# Designing an antibody Fv against an acyl carrier protein

The target is an acyl carrier protein from Streptomycetaceae: MQPEFDEVEIRRLVTKQVESLTGTSAGEDDDLFDLGLTSANAALLSTWIEATFGVPVTMRTVFERPEIGLLVAAIAQPPGGGDRT

The starting Fv, numbered sequentially along each chain: VH: DVQLQESGPSLVKPSQTLSLTCSVTGDSITSGVWSWIRKFPGNRLEYMGFVNGRGGTFYNPSLKSRISITRDTSKNQYYLDLNSVTTEDTATYYCANRGGKYWGQGTLVTVSA VL: DIVLTQSPATLSVTPGNSVSLSCRASQSIFNILHWYQQKSHESPRLLIKYASTLLSGIPSRFSGSGSGTDFTLSINSVETEDFGMYFCQQNIDNPVTFGGGTKLEIK

Backbone model:
């Protein structure tokens, strides 16, 4: 794990990538599919997230967190990271 | 408070171009995604296409080269042109944002000789 | 295109009773399914996004459920203002498509 990105930087980079994929301005409260993201773009986005941040984000994660702020939070704090038995 | 309002003719002859205007207030069309949708007699809805905040467009393949969606950012308006209309294009035309929260009131366009 | 099939086409109900409306997709659309209400001579009104998220200002008697291909809009204790058309819509892929609608009418 390489925690070289804080949440502010993750938000900036994800927002720019979403703007590139959709061709429109994007903010934290915007829904990805309202901005014009398609399932093909969601696959590209999830691949880009894993390559950029080292976090295994799937298309399911993108679909379940369609607001940019929620997706950013999932990247910054991946599921299961705090779970201990 | 975002508002959209359609304007244009209510009657168009076959083979002519249907041209409609959507006037947007309360938000800038330079951000977001702005759509045209029509409702046929019998309550069938068809998504026609959009223009986005950078001027990019998508057109439903069912309309092919007949459709053009353009904008004038200085007037905060976007437009529908549908070429070579037939009576099958008779519908109520709506402008709306892609997210579906904001819709115009709709304008009935009848295509008749 | 992704086809959305709504059933029944018409649903008659006495105010105070509860109803459920069905929308089925021709392929998985995950939870990317939205519900609209349209009353006579009005524009569509968005009720629910992403299958189950109720928009602000929509009465809590409305709820949505489902994922994948099968979706349900439920209205608990129907009120007279609820009669009209209901449409489902997907925007996971272009073109955006709508269901054929369910007319909710007084019994």
């Amino acid at each position: 794990m390489q925690p070289e990105f804080d949440e502010v930087e993750i938000r900036r980079l994800v927002t720019k990538q979403v703007e590139s994929l959709t061709g429109t301005s994007a903010g934290e409260d915007d829904d990805l599919f309202d901005l014009g993201l398609t399932s093909a773009n969601a696959a590209l986005l999830s691949t880009w997230i894993e390559a950029t941040f080292g976090v295994p984000v799937t298309m399911r994660t993108v679909f379940e967190r369609p607001e940019i702020g929620l997706l950013v939070a999932a990247i910054a704090q991946p599921p299961g990271g705090g779970d201990r038995t | 408070d975002v508002q959209l309002q359609e304007s244009g003719p209510s009657l168009v002859k076959p083979s002519q171009t249907l041209s409609l205007t959507c006037s947007v207030t309360g938000d800038s069309i330079t951000s977001g995604v702005w759509s045209w949708i029509r409702k046929f007699p019998g309550n069938r809805l068809e998504y026609m296409g959009f223009v986005n905040g950078r001027g990019g467009t998508f057109y439903n393949p069912s309309l092919k080269s007949r459709i053009s969606i353009t904008r004038d950012t200085s007037k905060n308006q976007y437009y529908l042109d549908l070429n070579s209309v037939t009576t099958e294009d008779t519908a109520t035309y709506y402008c709306a944002n892609r997210g579906g929260k904001y819709w115009g009131q709709g304008t009935l366009v009848t295509v008749s000789a | 295109d992704i086809v959305l099939t709504q059933s029944p086409a018409t649903l008659s109900v006495t105010p105070g009773n509860s109803v459920s409306l069905s929308c089925r997709a021709s392929q998985s659309i995950f939870n990317i399914l939205h519900w609209y209400q349209q009353k006579s001579h009005e524009s569509p009104r968005l009720l629910i996004k992403y299958a189950s998220t109720l928009l602000s200002g929509i009465p809590s008697r409305f709820s949505g459920s489902g994922s994948g291909t099968d979706f349900t809009l439920s209205i608990n204790s129907v009120e007279t203002e609820d009669f009209g058309m209901y449409f489902c819509q997907q925007n996971i892929d272009n073109p955006v498509t709508f269901g054929g609608g369910t007319k909710l009418e007084i019994k």

All structures and binding outcomes here are computed, not measured.

## Design 1: heavy Arg54→Tyr

What happens when an aromatic ring replaces this CDR-H2 arginine?

Prediction: The modelled interaction gets stronger. Arginine lies against target Glu19 and Gly23, hydrogen-bonding to the Glu19 backbone. Tyrosine instead lies along target Gly23, Thr24 and Ser25, with a backbone hydrogen bond to Gly23, while heavy Ser31 gains a bond to target Ser25. The flat ring probably fits this loop better. This becomes the working design.

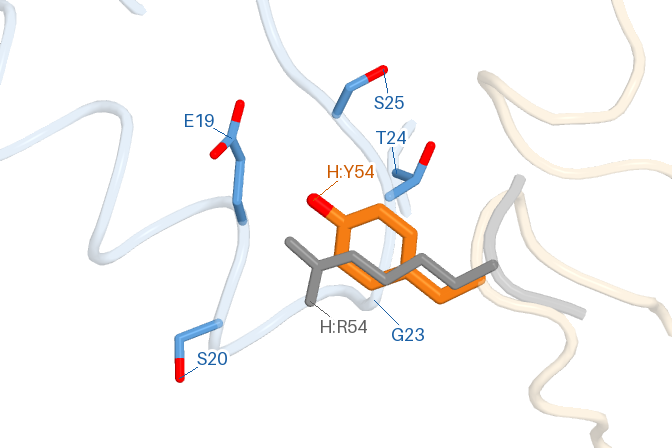
Heavy Arg54→Tyr, with the old side chain gray, the new orange, and target residues including Glu19, Gly23 and Ser25 blue. Dashes in these pictures mark polar contacts in a single prediction; only those that persist from model to model count as bonds in the text.

## Design 2: light Tyr50→Ile

How does a smaller hydrophobic residue fare in CDR-L2?

Prediction: Predicted affinity is about the same. Tyrosine touches target Asp31, Phe33 and Pro66; isoleucine keeps only Pro66, and light Lys49 loses its salt bridge to target Asp31. New contacts from light Asn91 and Ile92 to target Phe33 may compensate. Tyrosine stays.

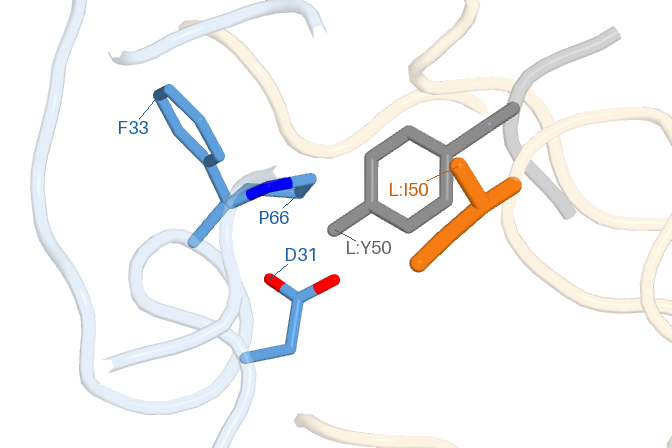
Light Tyr50→Ile beside target Asp31, Phe33 and Pro66.

## Design 3: heavy Gly32→Ser, Gly53→Tyr, Gly99→Ser; light Lys49→His

What if three glycines gain side chains and a framework lysine becomes histidine?

Prediction: This design comes out far behind, with no reliable placement on the target. Previously, the glycines sit near target Gly23, Thr24 and Asp34, and the lysine pairs with target Asp31 and Asp34. Crowding or lost charge could be responsible, but the effects cannot be separated. None is kept.

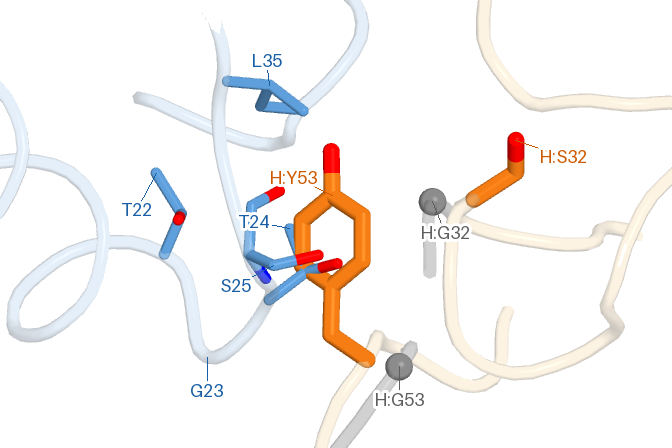
Heavy Gly53→Tyr and Gly32→Ser, overlaid on the earlier pose near target Gly23 and Thr24.

## Design 4: light Asp93→Ala

What follows from trimming this CDR-L3 side chain to a methyl group?

Prediction: Predicted affinity is much lower. Aspartate hydrogen-bonds to both the backbone and side chain of target Ser39. Alanine's methyl group can do neither, and the binding geometry becomes uncertain, suggesting a lost anchor. Aspartate stays.

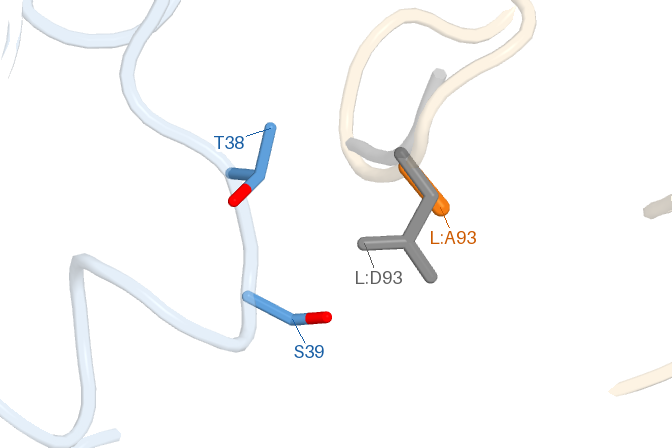
Light Asp93→Ala beside target Thr38 and Ser39.

## Design 5: heavy Gly53→Pro, Gly99→Asp; light Asn31→His, Ile92→Phe

How do replacements in four loops act together?

Prediction: This is expected to be a much weaker binder, and no dependable complex emerges. Heavy Gly99 lies near target Asp34, which might repel an aspartate. Light Ile92 fits against target Ser39 and Phe63, where phenylalanine might be too bulky. No single cause is isolated, and all four are dropped.

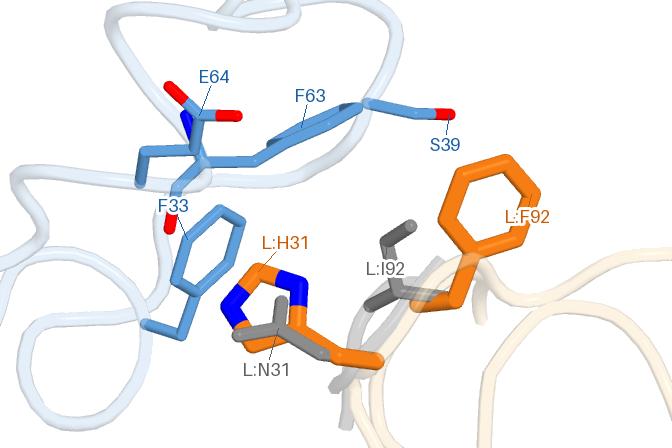
Light Ile92→Phe and Asn31→His, overlaid on the earlier pose near target Phe33, Ser39 and Phe63.

## Design 6: light Tyr50→Arg

What does a positive charge do at this CDR-L2 position?

Prediction: Predicted affinity is higher. Arginine gives up tyrosine's contact with target Phe33, keeps Pro66, and forms salt bridges with Asp31 and Glu67. The surrounding contacts shift just as they do with isoleucine, which brings no gain, so charge is the likely benefit. The working design takes arginine.

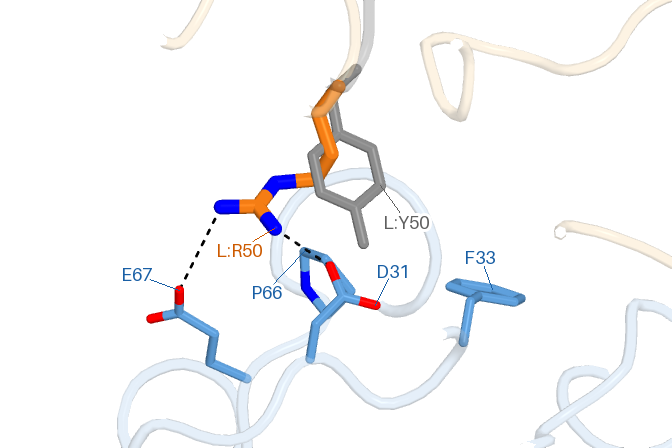
Light Tyr50→Arg with target Asp31, Phe33, Pro66 and Glu67.

## Design 7: light Asn94→Leu

How does a nonpolar side chain compare with this CDR-L3 amide?

Prediction: The modelled interaction gets weaker. Asparagine only grazes target Thr38, whereas leucine rests against it. That added contact does not explain the decline. Asparagine stays.

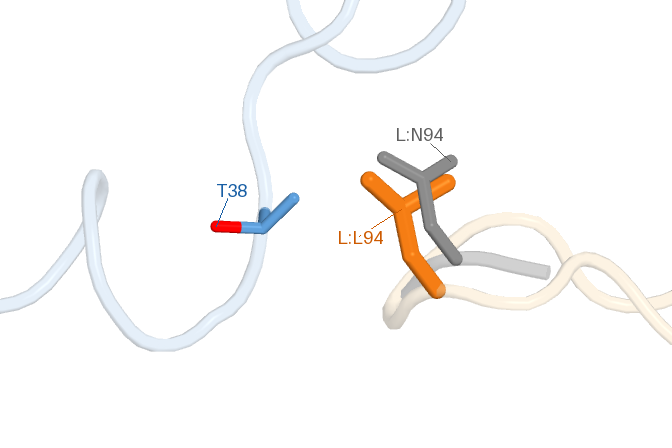
Light Asn94→Leu beside target Thr38.

## Design 8: heavy Gly56→Asn

What if a CDR-H2 glycine with no lasting target contact gains a polar side chain?

Prediction: The design comes out behind. Asparagine hydrogen-bonds to the backbone of target Gly23, but heavy Tyr54 loses its own bond there, and heavy Asn52 shifts its packing toward target Thr24. The rearrangement may cost more than the new contacts supply. Glycine stays.

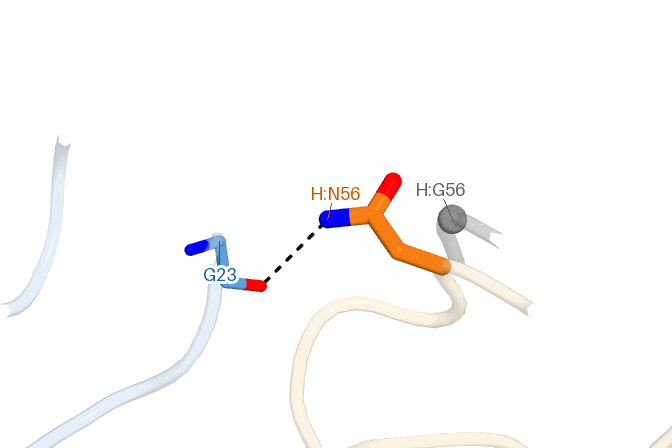
Heavy Gly56→Asn beside target Gly23.

## Design 9: light Ile32→Val

Does removing one carbon in CDR-L1 matter?

Prediction: Predicted affinity is essentially unchanged. Both residues rest on target Phe33, so the extra carbon seems dispensable. The working design keeps isoleucine.

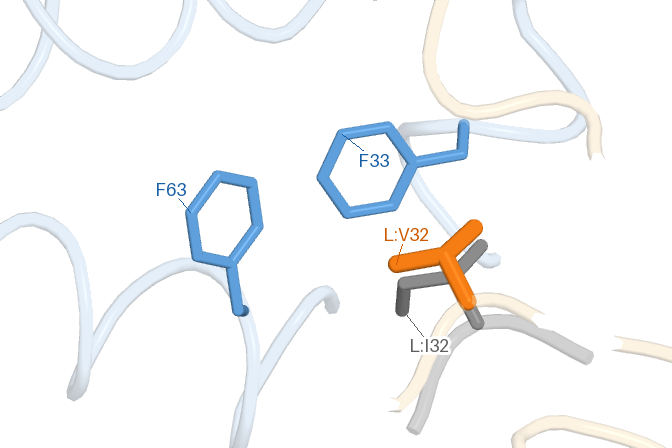
Light Ile32→Val near target Phe33 and Phe63.

## Design 10: heavy Ser31→Thr

What does an added methyl group do in CDR-H1?

Prediction: The two designs come out about level. Serine hydrogen-bonds to target Ser25, while threonine only brushes Thr24 and Ser25, suggesting that this bond contributes little. Serine stays.

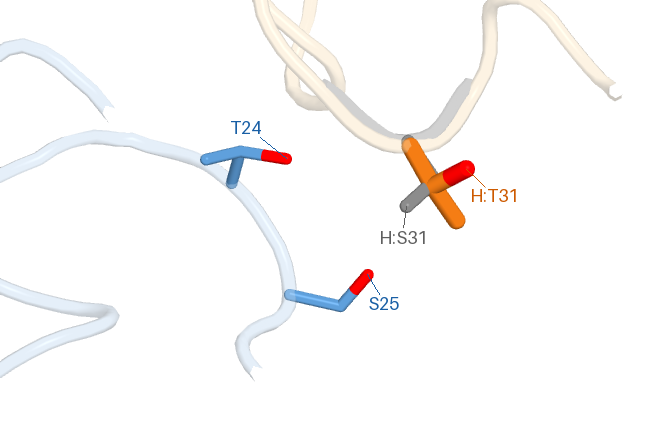
Heavy Ser31→Thr near target Thr24 and Ser25.

## Design 11: light Ile32→Leu

What happens when this side chain's branch point moves?

Prediction: The modelled interaction holds steady. Leucine keeps the contact with target Phe33 and adds Phe63. Losses elsewhere, including the bridge from light Arg50 to target Glu67, may offset this. Leucine is not adopted.

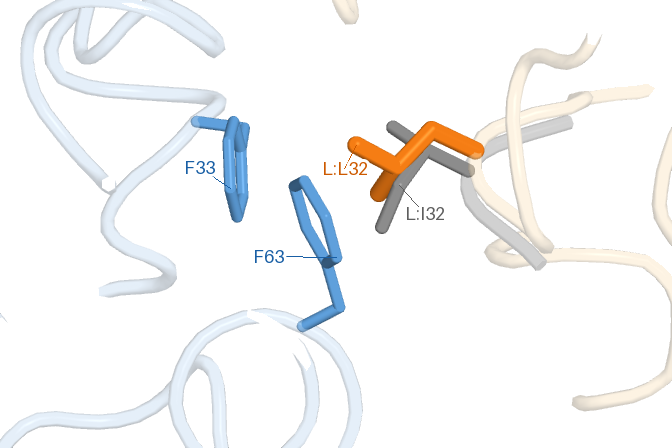
Light Ile32→Leu near target Phe33 and Phe63.

## Design 12: heavy Asn52→Lys

How does a long, charged residue fare here in CDR-H2?

Prediction: The modelled interaction gets much weaker. Lysine preserves asparagine's bond to the backbone of target Thr22 but not its packing against Gly23. Backbone hydrogen bonds from heavy Gly32 and Tyr54 to target Thr24 and Gly23 also vanish, suggesting that lysine pries the loops apart. Asparagine stays.

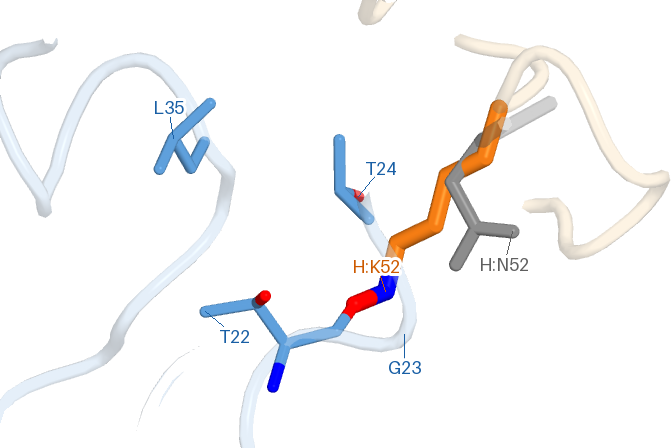
Heavy Asn52→Lys among target Thr22, Gly23, Thr24 and Leu35.

## Design 13: light Ile32→Val, Leu55→Met, Ile92→Ser, Pro95→Leu

What results from shrinking two contact residues and changing two others?

Prediction: This is expected to be a stronger binder. Light Ser92 sheds isoleucine's packing against target Phe33 and Phe63 but adds a second hydrogen bond to Ser39, while light Val32 touches both rings. Light positions 55 and 95 make no lasting target contact before or after.

Elsewhere, light Phe30, Asn31 and Lys49 gain contacts with target Met59, Phe63 and Asp31, respectively. Heavy Arg98 loses target Phe33 and Gly36, and light Arg50 loses target Glu67. The light chain may settle more snugly, though no single replacement can be credited. All four enter the working design.

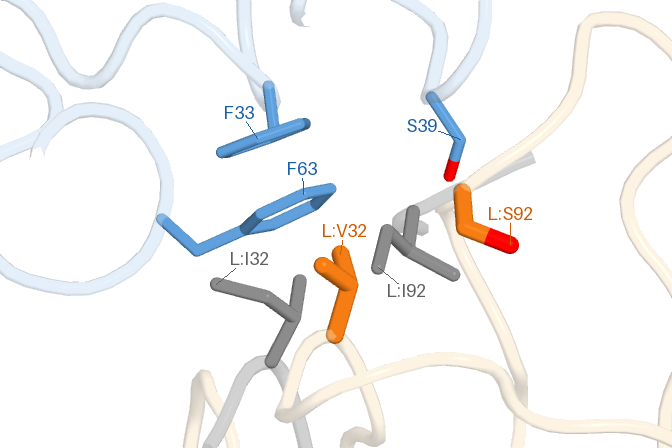
Light Ile92→Ser and Ile32→Val with target Phe33, Ser39 and Phe63.

## Design 14: heavy Val33→Asp

What if this CDR-H1 valine becomes acidic?

Prediction: The design comes out far behind. Valine nestles against target Leu35, whereas aspartate hardly reaches it, and heavy Ser31 loses its bond to target Ser25. Placing a charge against a hydrophobic side chain is probably costly. Valine stays.

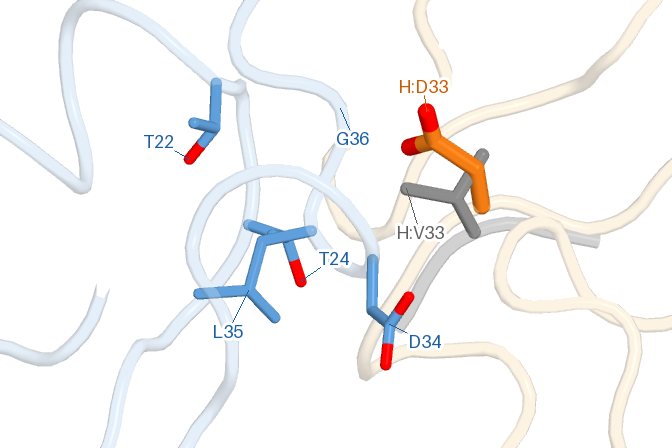
Heavy Val33→Asp near target Thr22, Leu35 and Gly36.

## Design 15: light Arg50→Met

How does a flexible, neutral side chain compare with arginine?

Prediction: Predicted affinity is much lower. Methionine touches target Phe33 but gives up the Asp31 salt bridge and the Pro66 contact. Hydrophobic packing seems a poor substitute for charge here, and arginine stays.

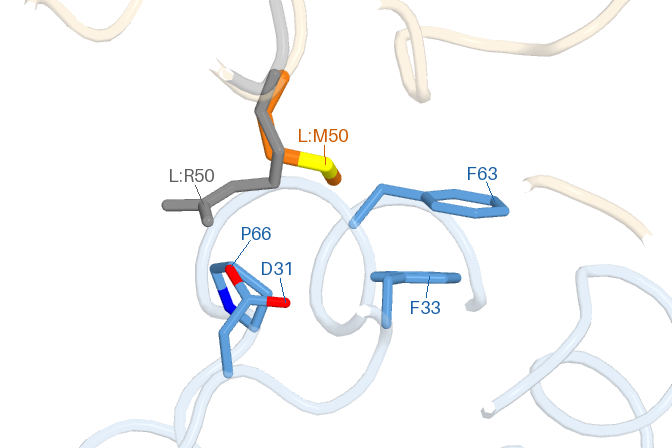
Light Arg50→Met with target Asp31, Phe33 and Pro66.

## Design 16: light Arg50→Tyr

What does the original tyrosine do among its changed neighbors?

Prediction: This is expected to be a much weaker binder. Tyrosine touches target Phe33 and Pro66 but offers Asp31 a hydrogen bond in place of a salt bridge. Light Asn31 and Asn91 also lose their bonds to the backbones of target Phe63 and Phe33. Charge again appears important, and arginine stays.

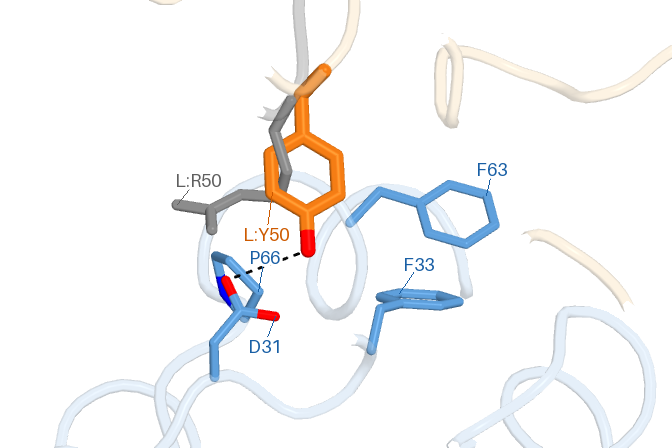
Light Arg50→Tyr with target Asp31, Phe33, Phe63 and Pro66.

## What the target wants

Design 13 is the overall best, with much higher predicted affinity than the start. It carries heavy Arg54→Tyr and light Ile32→Val, Tyr50→Arg, Leu55→Met, Ile92→Ser and Pro95→Leu.

Its sequence: VH: DVQLQESGPSLVKPSQTLSLTCSVTGDSITSGVWSWIRKFPGNRLEYMGFVNGYGGTFYNPSLKSRISITRDTSKNQYYLDLNSVTTEDTATYYCANRGGKYWGQGTLVTVSA VL: DIVLTQSPATLSVTPGNSVSLSCRASQSIFNVLHWYQQKSHESPRLLIKRASTLMSGIPSRFSGSGSGTDFTLSINSVETEDFGMYFCQQNSDNLVTFGGGTKLEIK

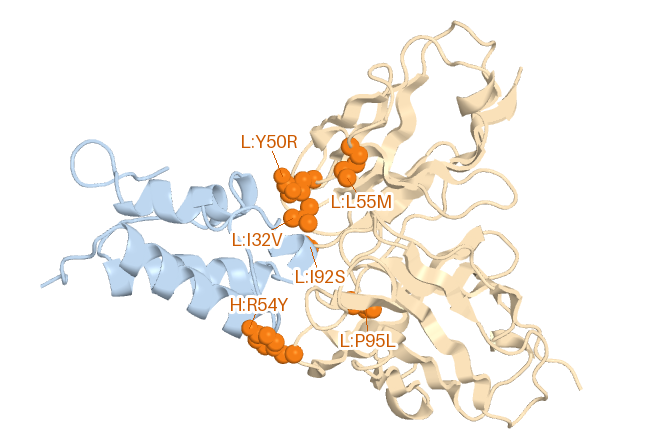
The final complex, with the target pale blue, the binder pale orange and the changed side chains as orange spheres.

On the heavy chain, the predictions favor a close fit to the target loop from Gly23 to Ser25: tyrosine at 54, compact asparagine at 52 and glycine at 56. Heavy position 33 does better with hydrophobic valine against target Leu35.

On the light chain, they favor positive charge facing target Asp31 and Asp34, most clearly arginine at 50, alongside lysine at 49. Valine, isoleucine and leucine at light 32 all suit target Phe33. Light Ser92 bonds to target Ser39, and light Asp93 appears worth keeping, although its early bonds to that serine are not evident in the final complex.

The predictions argue against lysine at heavy 52, an acid at heavy 33, neutral residues at light 50 and leucine at light 94. Replacing several interface glycines at once also looks risky, and an added contact alone does not guarantee higher predicted affinity.